An aspartate on a short stretch of helix marks one side of the site considered here, a surface otherwise made largely of small residues from helix, strand and loop. The target is RNA-binding protein S4 from Dietzia, and the binder is an 86-residue minibinder. All structures and changes in binding are computed predictions, not measurements.

Target sequence: MDDVECDLSSKLTLGQFLKLASLLDSGAEAKDAVASGAVTVNGDVNERRGRGLVDGDVVAYGARAARVVARDGQGRDQ

Starting binder sequence: PESRALREVLREFRRLMRAAGVPYGESILRWLARAARKAVELERAGRSIDRIERRQVRGIMNILGVSEAEARRKFRRLVEAERRSQ

Predicted structure:
Amino acid sequence: MDDVECDLSSKLTLGQFLKLASLLDSGAEAKDAVASGAVTVNGDVNERRGRGLVDGDVVAYGARAARVVARDGQGRDQ
Amino acid sequence: PESRALREVLREFRRLMRAAGVPYGESILRWLARAARKAVELERAGRSIDRIERRQVRGIMNILGVSEAEARRKFRRLVEAERRSQ
Repeated sequence: MDDVECDLSSKLTLGQFLKLASLLDSGAEAKDAVASGAVTVNGDVNERRGRGLVDGDVVAYGARAARVVARDGQGRDQ
Repeated sequence: PESRALREVLREFRRLMRAAGVPYGESILRWLARAARKAVELERAGRSIDRIERRQVRGIMNILGVSEAEARRKFRRLVEAERRSQ
């Protein structure tokens, strides 16, 4: 599982993260992947591509997984 | 309670997901069971299940890395097991 540094100064959605973390190949795939029940957030299947993510969230798509890590370390070292 | 047939199909999915290294398999199993129940409800209402089947077949392919034909067979077994449990 890879830690993926993200800019969390604005809302980061599940759909954006799936592409950013290279968990899928395209944005069009994100809609279908989420709708099929193949994507989990913190162990729960998530039906909403627009769900906001926060530091420490773990997103999995099939056997692939990545963790959201706040840029600048604010959420981890404070 | 789940029927024996439904439990056997779900147990097979669990083993396959574990072998493929899929995390959170129990949450995905609950999702698949709900999709199968929805499919049975649509059938009983005289409605097509094509959309829900296509969606879940794609999901199974992505989760397990199996062919479309194999994923469709697995989903149809799950729907049949759910139908028998009702």

The starting binder meets the target through a loop (Val22, Pro23, Tyr24), helix 2 (Ser27, Trp31) and helix 3 (Arg55, Arg58, Asn62, Ile63). The aspartate, target Asp32, faces helix 3. Each variant makes one substitution in the running best, which is initially the starting design.

Relative to that design, Pro23 to Ile in the binder's loop is predicted to strongly favor complex formation. Proline touches only target Ala63, whereas isoleucine lies across Ala60, Ala63, Arg64 and Ala65 and forms a main-chain hydrogen bond with the backbone of Gly62. The gain plausibly reflects both wider nonpolar contact and a backbone NH, which proline lacks. Elsewhere, binder Ile28 gains contact with target Thr40, binder Val22 leaves target Gly62 and Ala63, and binder Trp31 loses its hydrogen bond to the backbone of target Ser36. The substitution is carried forward.

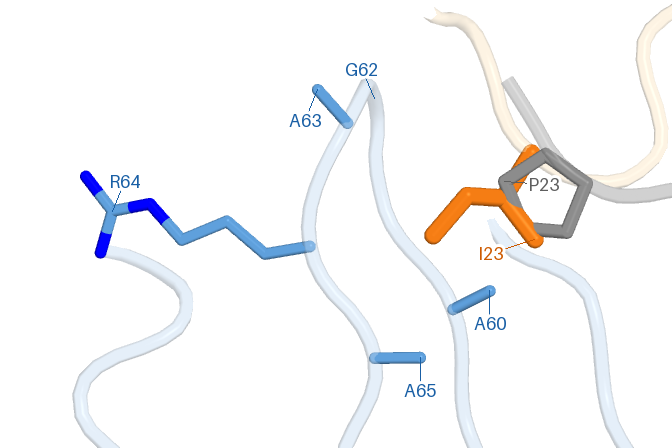
Binder Pro23 to Ile, with the old side chain in gray, the new one in orange, and target Ala60, Gly62, Ala63, Arg64 and Ala65 in blue. Throughout, dashed lines are the polar contacts of just the one model drawn; some don't hold up in repeat predictions, and the text doesn't count them.

After Ile28 to Arg in binder helix 2, predicted affinity for the target is reduced. Isoleucine rests against target Ala38 and Thr40, while arginine instead contacts Gly37 and hydrogen bonds to its backbone. Binder Arg55 also gains a hydrogen bond to the backbone of target Ala35. These polar contacts apparently do not repay the lost nonpolar fit, and Ile28 stays.

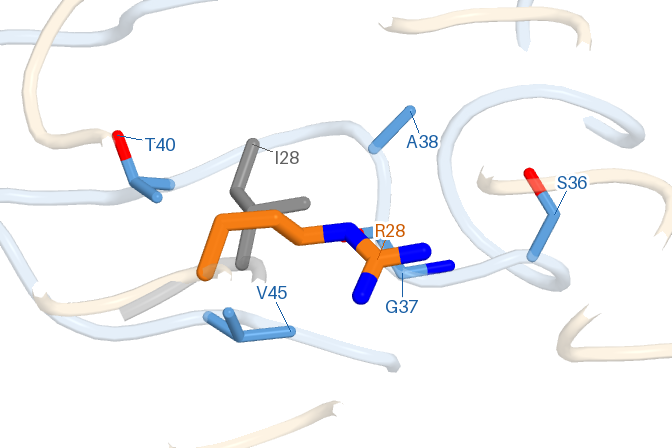
Binder Ile28 to Arg, with target Ser36, Gly37, Ala38, Thr40 and Val45.

With Trp31 to Asn in helix 2, the binder's hold on the target is expected to stay about the same. Tryptophan covers target Gly37, Val45 and Glu47, and asparagine reaches only Val45. The broad contact of the large ring therefore seems to bring little net benefit. The running best is unchanged.

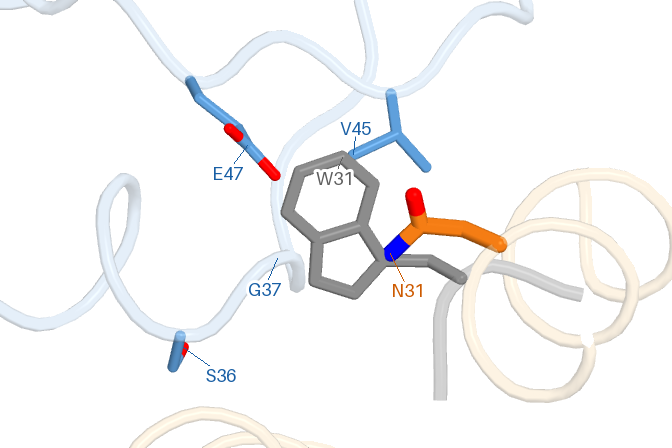
Binder Trp31 to Asn, with target Ser36, Gly37, Val45 and Glu47.

If Arg58 to Ala is applied to binder helix 3, predicted binding drops sharply. Arginine lies against target Asp32 and forms a salt bridge with it, but alanine makes no lasting contact with the target. Binder Ile23 also loses target Ala65, and binder Ile28 loses target Thr40, although binder Asn62 gains a hydrogen bond to target Tyr61. The charge pair may thus help seat the whole interface. Arg58 is retained.

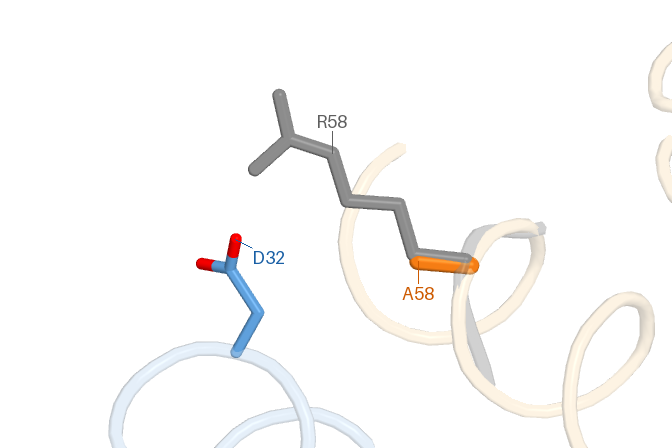
Binder Arg58 to Ala, with target Asp32.

The prediction for Ile28 to Val in the binder is much poorer binding. In place of the helix 2 contacts with target Ala38 and Thr40, there is no reliable bound arrangement to inspect. Valine keeps the branching and nonpolar character of isoleucine but is one carbon shorter, which suggests that reach matters against these small target residues. The variant is set aside.

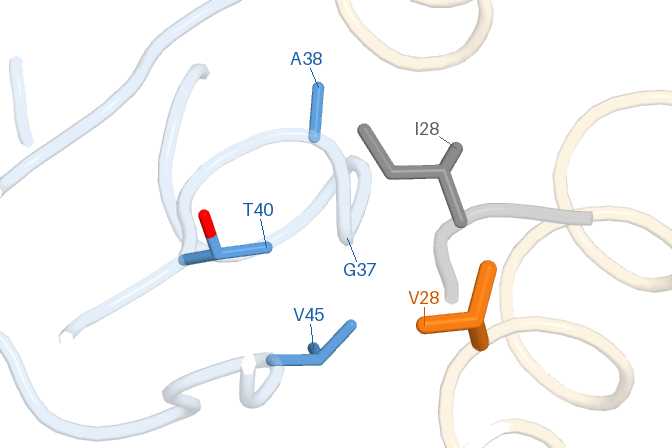
Binder Ile28 to Val, with target Gly37, Ala38, Thr40 and Val45.

Relative to the running best, Ser27 to Thr in binder helix 2 is predicted to strongly disfavor complex formation. Serine hydrogen bonds to the backbone of target Gly43, whereas the threonine variant cannot be placed on the target with confidence. Both residues carry a hydroxyl, so the added methyl group may crowd a close approach to the target's loop. Ser27 stays.

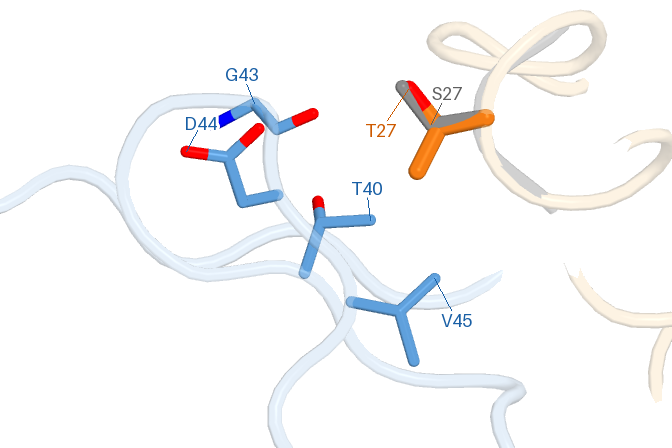
Binder Ser27 to Thr, laid onto the earlier design's pose, with target Thr40, Gly43, Asp44 and Val45.

After Arg55 to Trp in binder helix 3, computed affinity is greatly reduced. Arginine runs along target Ala35 and Ser36, and with tryptophan the binder's position becomes uncertain. A rigid ring may fit this helical surface less well than a flexible chain, or the lost charge may matter. The running best keeps Arg55.

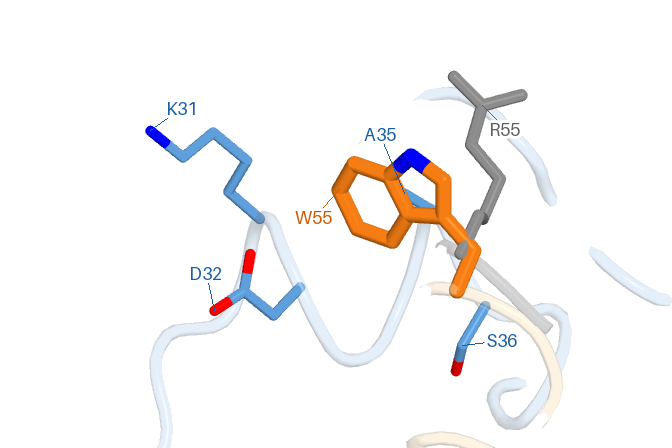
Binder Arg55 to Trp, with target Lys31, Asp32, Ala35 and Ser36.

With Ile23 to Tyr in the loop, the binder's hold is expected to loosen greatly. Isoleucine spans target Ala60, Ala63, Arg64 and Ala65 while its backbone bonds to Gly62, but tyrosine yields no trustworthy complex. The aromatic ring is probably too bulky to let the two backbones stay close. Ile23 is retained.

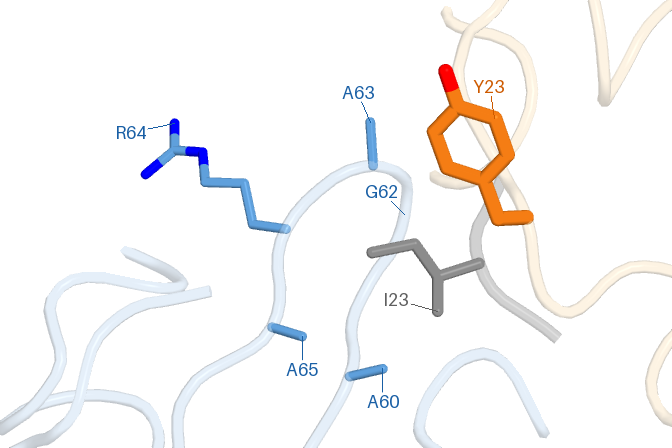
Binder Ile23 to Tyr, laid onto the earlier design's pose, with target Ala60, Gly62, Ala63, Arg64 and Ala65.

If Tyr24 to His is applied to the binder's loop, predicted binding stays roughly flat. Tyrosine contacts target Thr40, Gly43 and Ala60. Histidine gives up Ala60, keeps the others and adds a hydrogen bond to Thr40, so the polar gain may offset the lost packing. The substitution is not adopted.

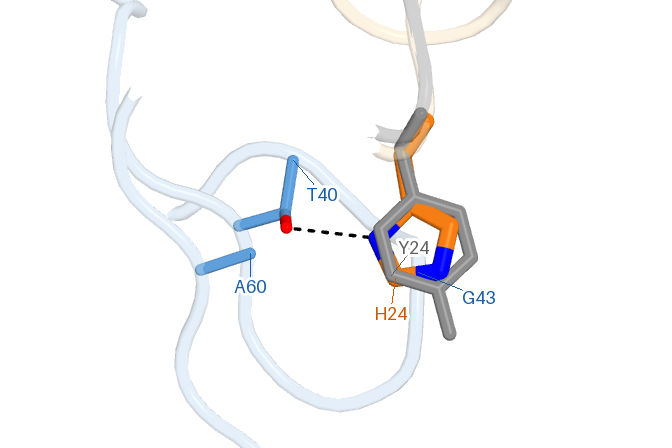
Binder Tyr24 to His, with target Thr40, Gly43 and Ala60.

The computed result for Trp31 to His in binder helix 2 is improved binding. Histidine no longer touches target Gly37, but it stays against Val45 and Glu47 and now hydrogen bonds to Glu47. Binder Arg55 meanwhile loses contact with target Ala35. A compact polar ring seems to suit this mixed nonpolar and acidic patch, since neither tryptophan nor asparagine makes the bond to the glutamate. This variant becomes the running best.

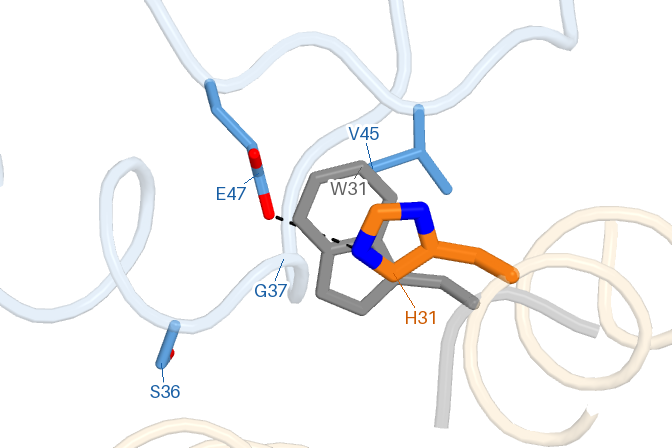
Binder Trp31 to His, with target Ser36, Gly37, Val45 and Glu47.

Relative to the new running best, binder Tyr24 to Asp is predicted to leave complex formation essentially unaffected. Like histidine at this loop position, aspartate loses target Ala60, stays against Thr40 and Gly43, and hydrogen bonds to Thr40. The position appears to accept quite different side chains that keep these contacts. Tyr24 stays.

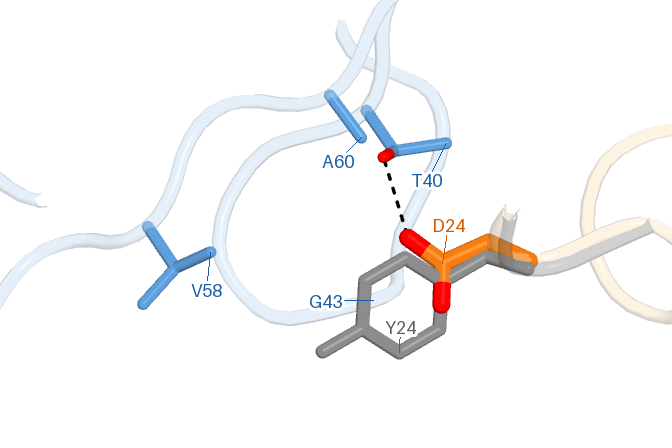
Binder Tyr24 to Asp, with target Thr40, Gly43, Val58 and Ala60.

After Ile23 to Trp in the binder's loop, modelled affinity falls steeply. The fit of isoleucine against target Ala60 and the stretch from Gly62 to Ala65 gives way to an ill-defined complex. Together with the tyrosine result, this suggests room for a branched aliphatic side chain but not for a large ring. The variant is discarded.

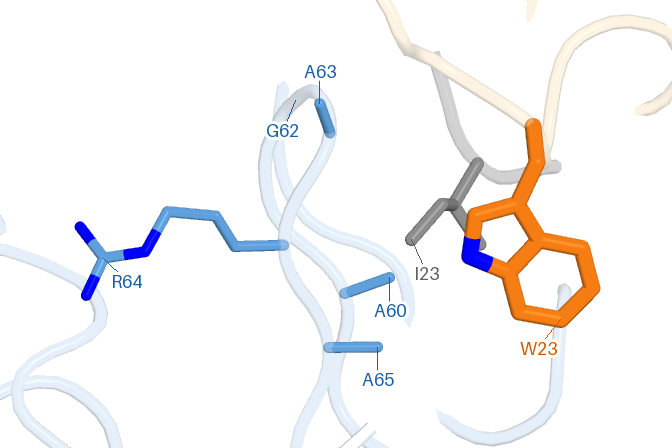
Binder Ile23 to Trp, laid onto the earlier design's pose, with target Ala60, Gly62, Ala63, Arg64 and Ala65.

With Gly21 to Met in the same loop, the binder's predicted hold is far weaker. Glycine only grazes target Gly62 and Ala63, and the methionine variant has no dependable placement. Such slight contacts do not explain the loss. The loop may need a backbone shape that glycine allows, or may lack space for a side chain. Gly21 is retained.

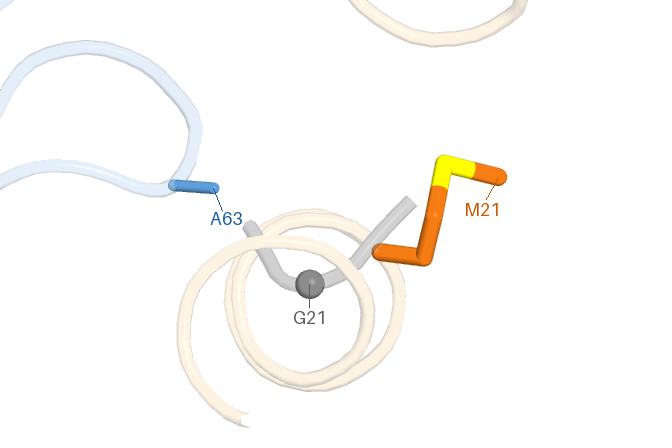
Binder Gly21 to Met, laid onto the earlier design's pose, with target Ala63.

If Ile28 to Thr is applied to binder helix 2, binding is expected to go down sharply. Isoleucine sits against target Ala38 and Thr40, while threonine leaves the bound geometry unresolved. Threonine is about as short as valine and more polar. The results with arginine, valine and threonine together suggest that both the length and the nonpolar shape of isoleucine count, and it stays.

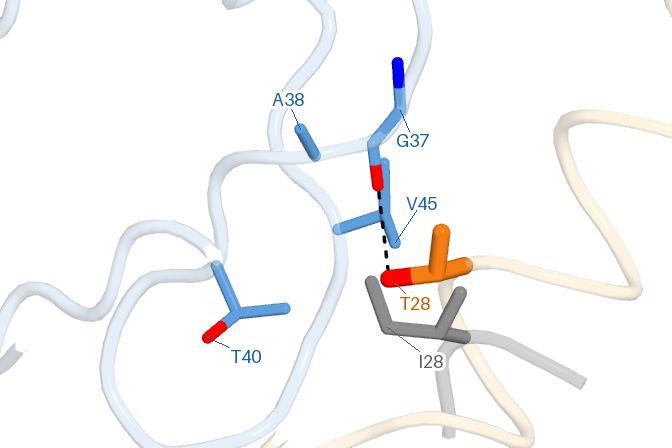
Binder Ile28 to Thr, with target Gly37, Ala38, Thr40 and Val45.

The prediction for Asn62 to Leu in binder helix 3 is improved binding. In the running best, asparagine hydrogen bonds to target Asp32 and Ser36, and leucine trades those bonds for nonpolar contact with Ala33. Polar groups must shed water to pair at an interface, so the bonds may have been worth less than covering the alanine. Leucine's greater preference for helices could also contribute. The substitution is carried forward.

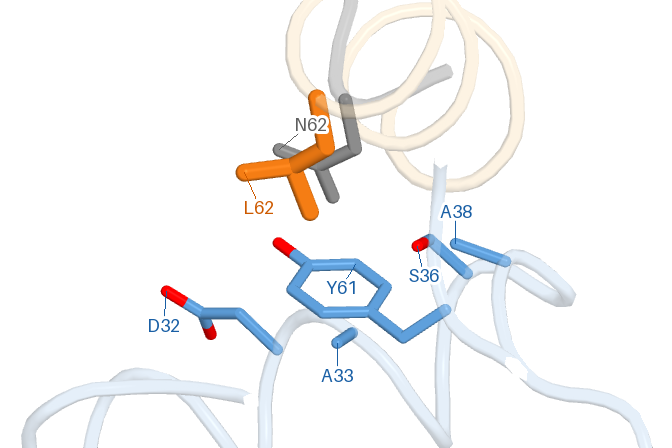
Binder Asn62 to Leu, with target Asp32, Ala33, Ser36, Ala38 and Tyr61.

Relative to the running best, Glu43 to Gln in binder helix 2 leaves predicted complex formation about the same. Neither side chain makes a persistent contact with the target, so removing this charge presumably matters little to the interface. The binder keeps Glu43.

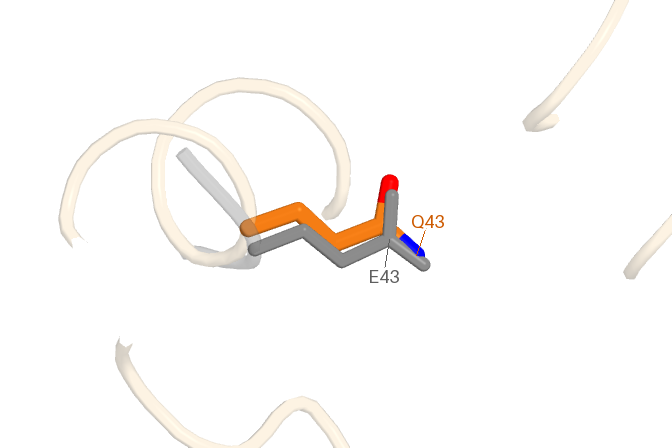
Binder Glu43 to Gln, with no target residue near enough to be drawn.

The best design overall combines Pro23 to Ile, Trp31 to His and Asn62 to Leu. It is predicted to bind far better than the starting design, and its interface is modelled with confidence.

Final binder sequence: PESRALREVLREFRRLMRAAGVIYGESILRHLARAARKAVELERAGRSIDRIERRQVRGIMLILGVSEAEARRKFRRLVEAERRSQ

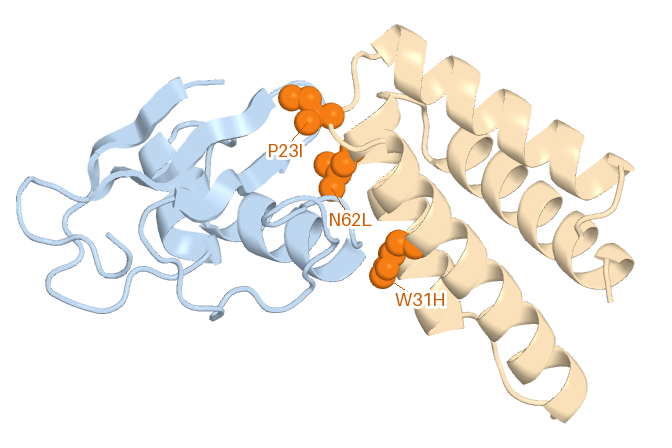
The whole final complex, with the target in pale blue, the binder in pale orange and the side chains that differ from the start as orange spheres.

The predictions favor a binder that meets this target's small residues with closely sized aliphatic side chains. Binder Ile23 covers target Ala60 and Ala63 to Ala65 while its backbone bonds to Gly62. Binder Ile28 fits against target Ala38 and Thr40, and binder Leu62 against target Ala33. Binder Ile63 also touches target Ala38, though no variant tests it. The favored polar contacts run from binder Arg58 to target Asp32, from binder His31 to target Glu47, and from binder Ser27 to the backbone of target Gly43.

On the binder, position 24 tolerates tyrosine, histidine or aspartate, and position 43 either glutamate or glutamine. The predictions argue against large aromatic rings at 23, tryptophan at 55, shorter or charged side chains at 28, added bulk at Gly21 or Ser27, and removal of the arginine that pairs with the target's Asp32.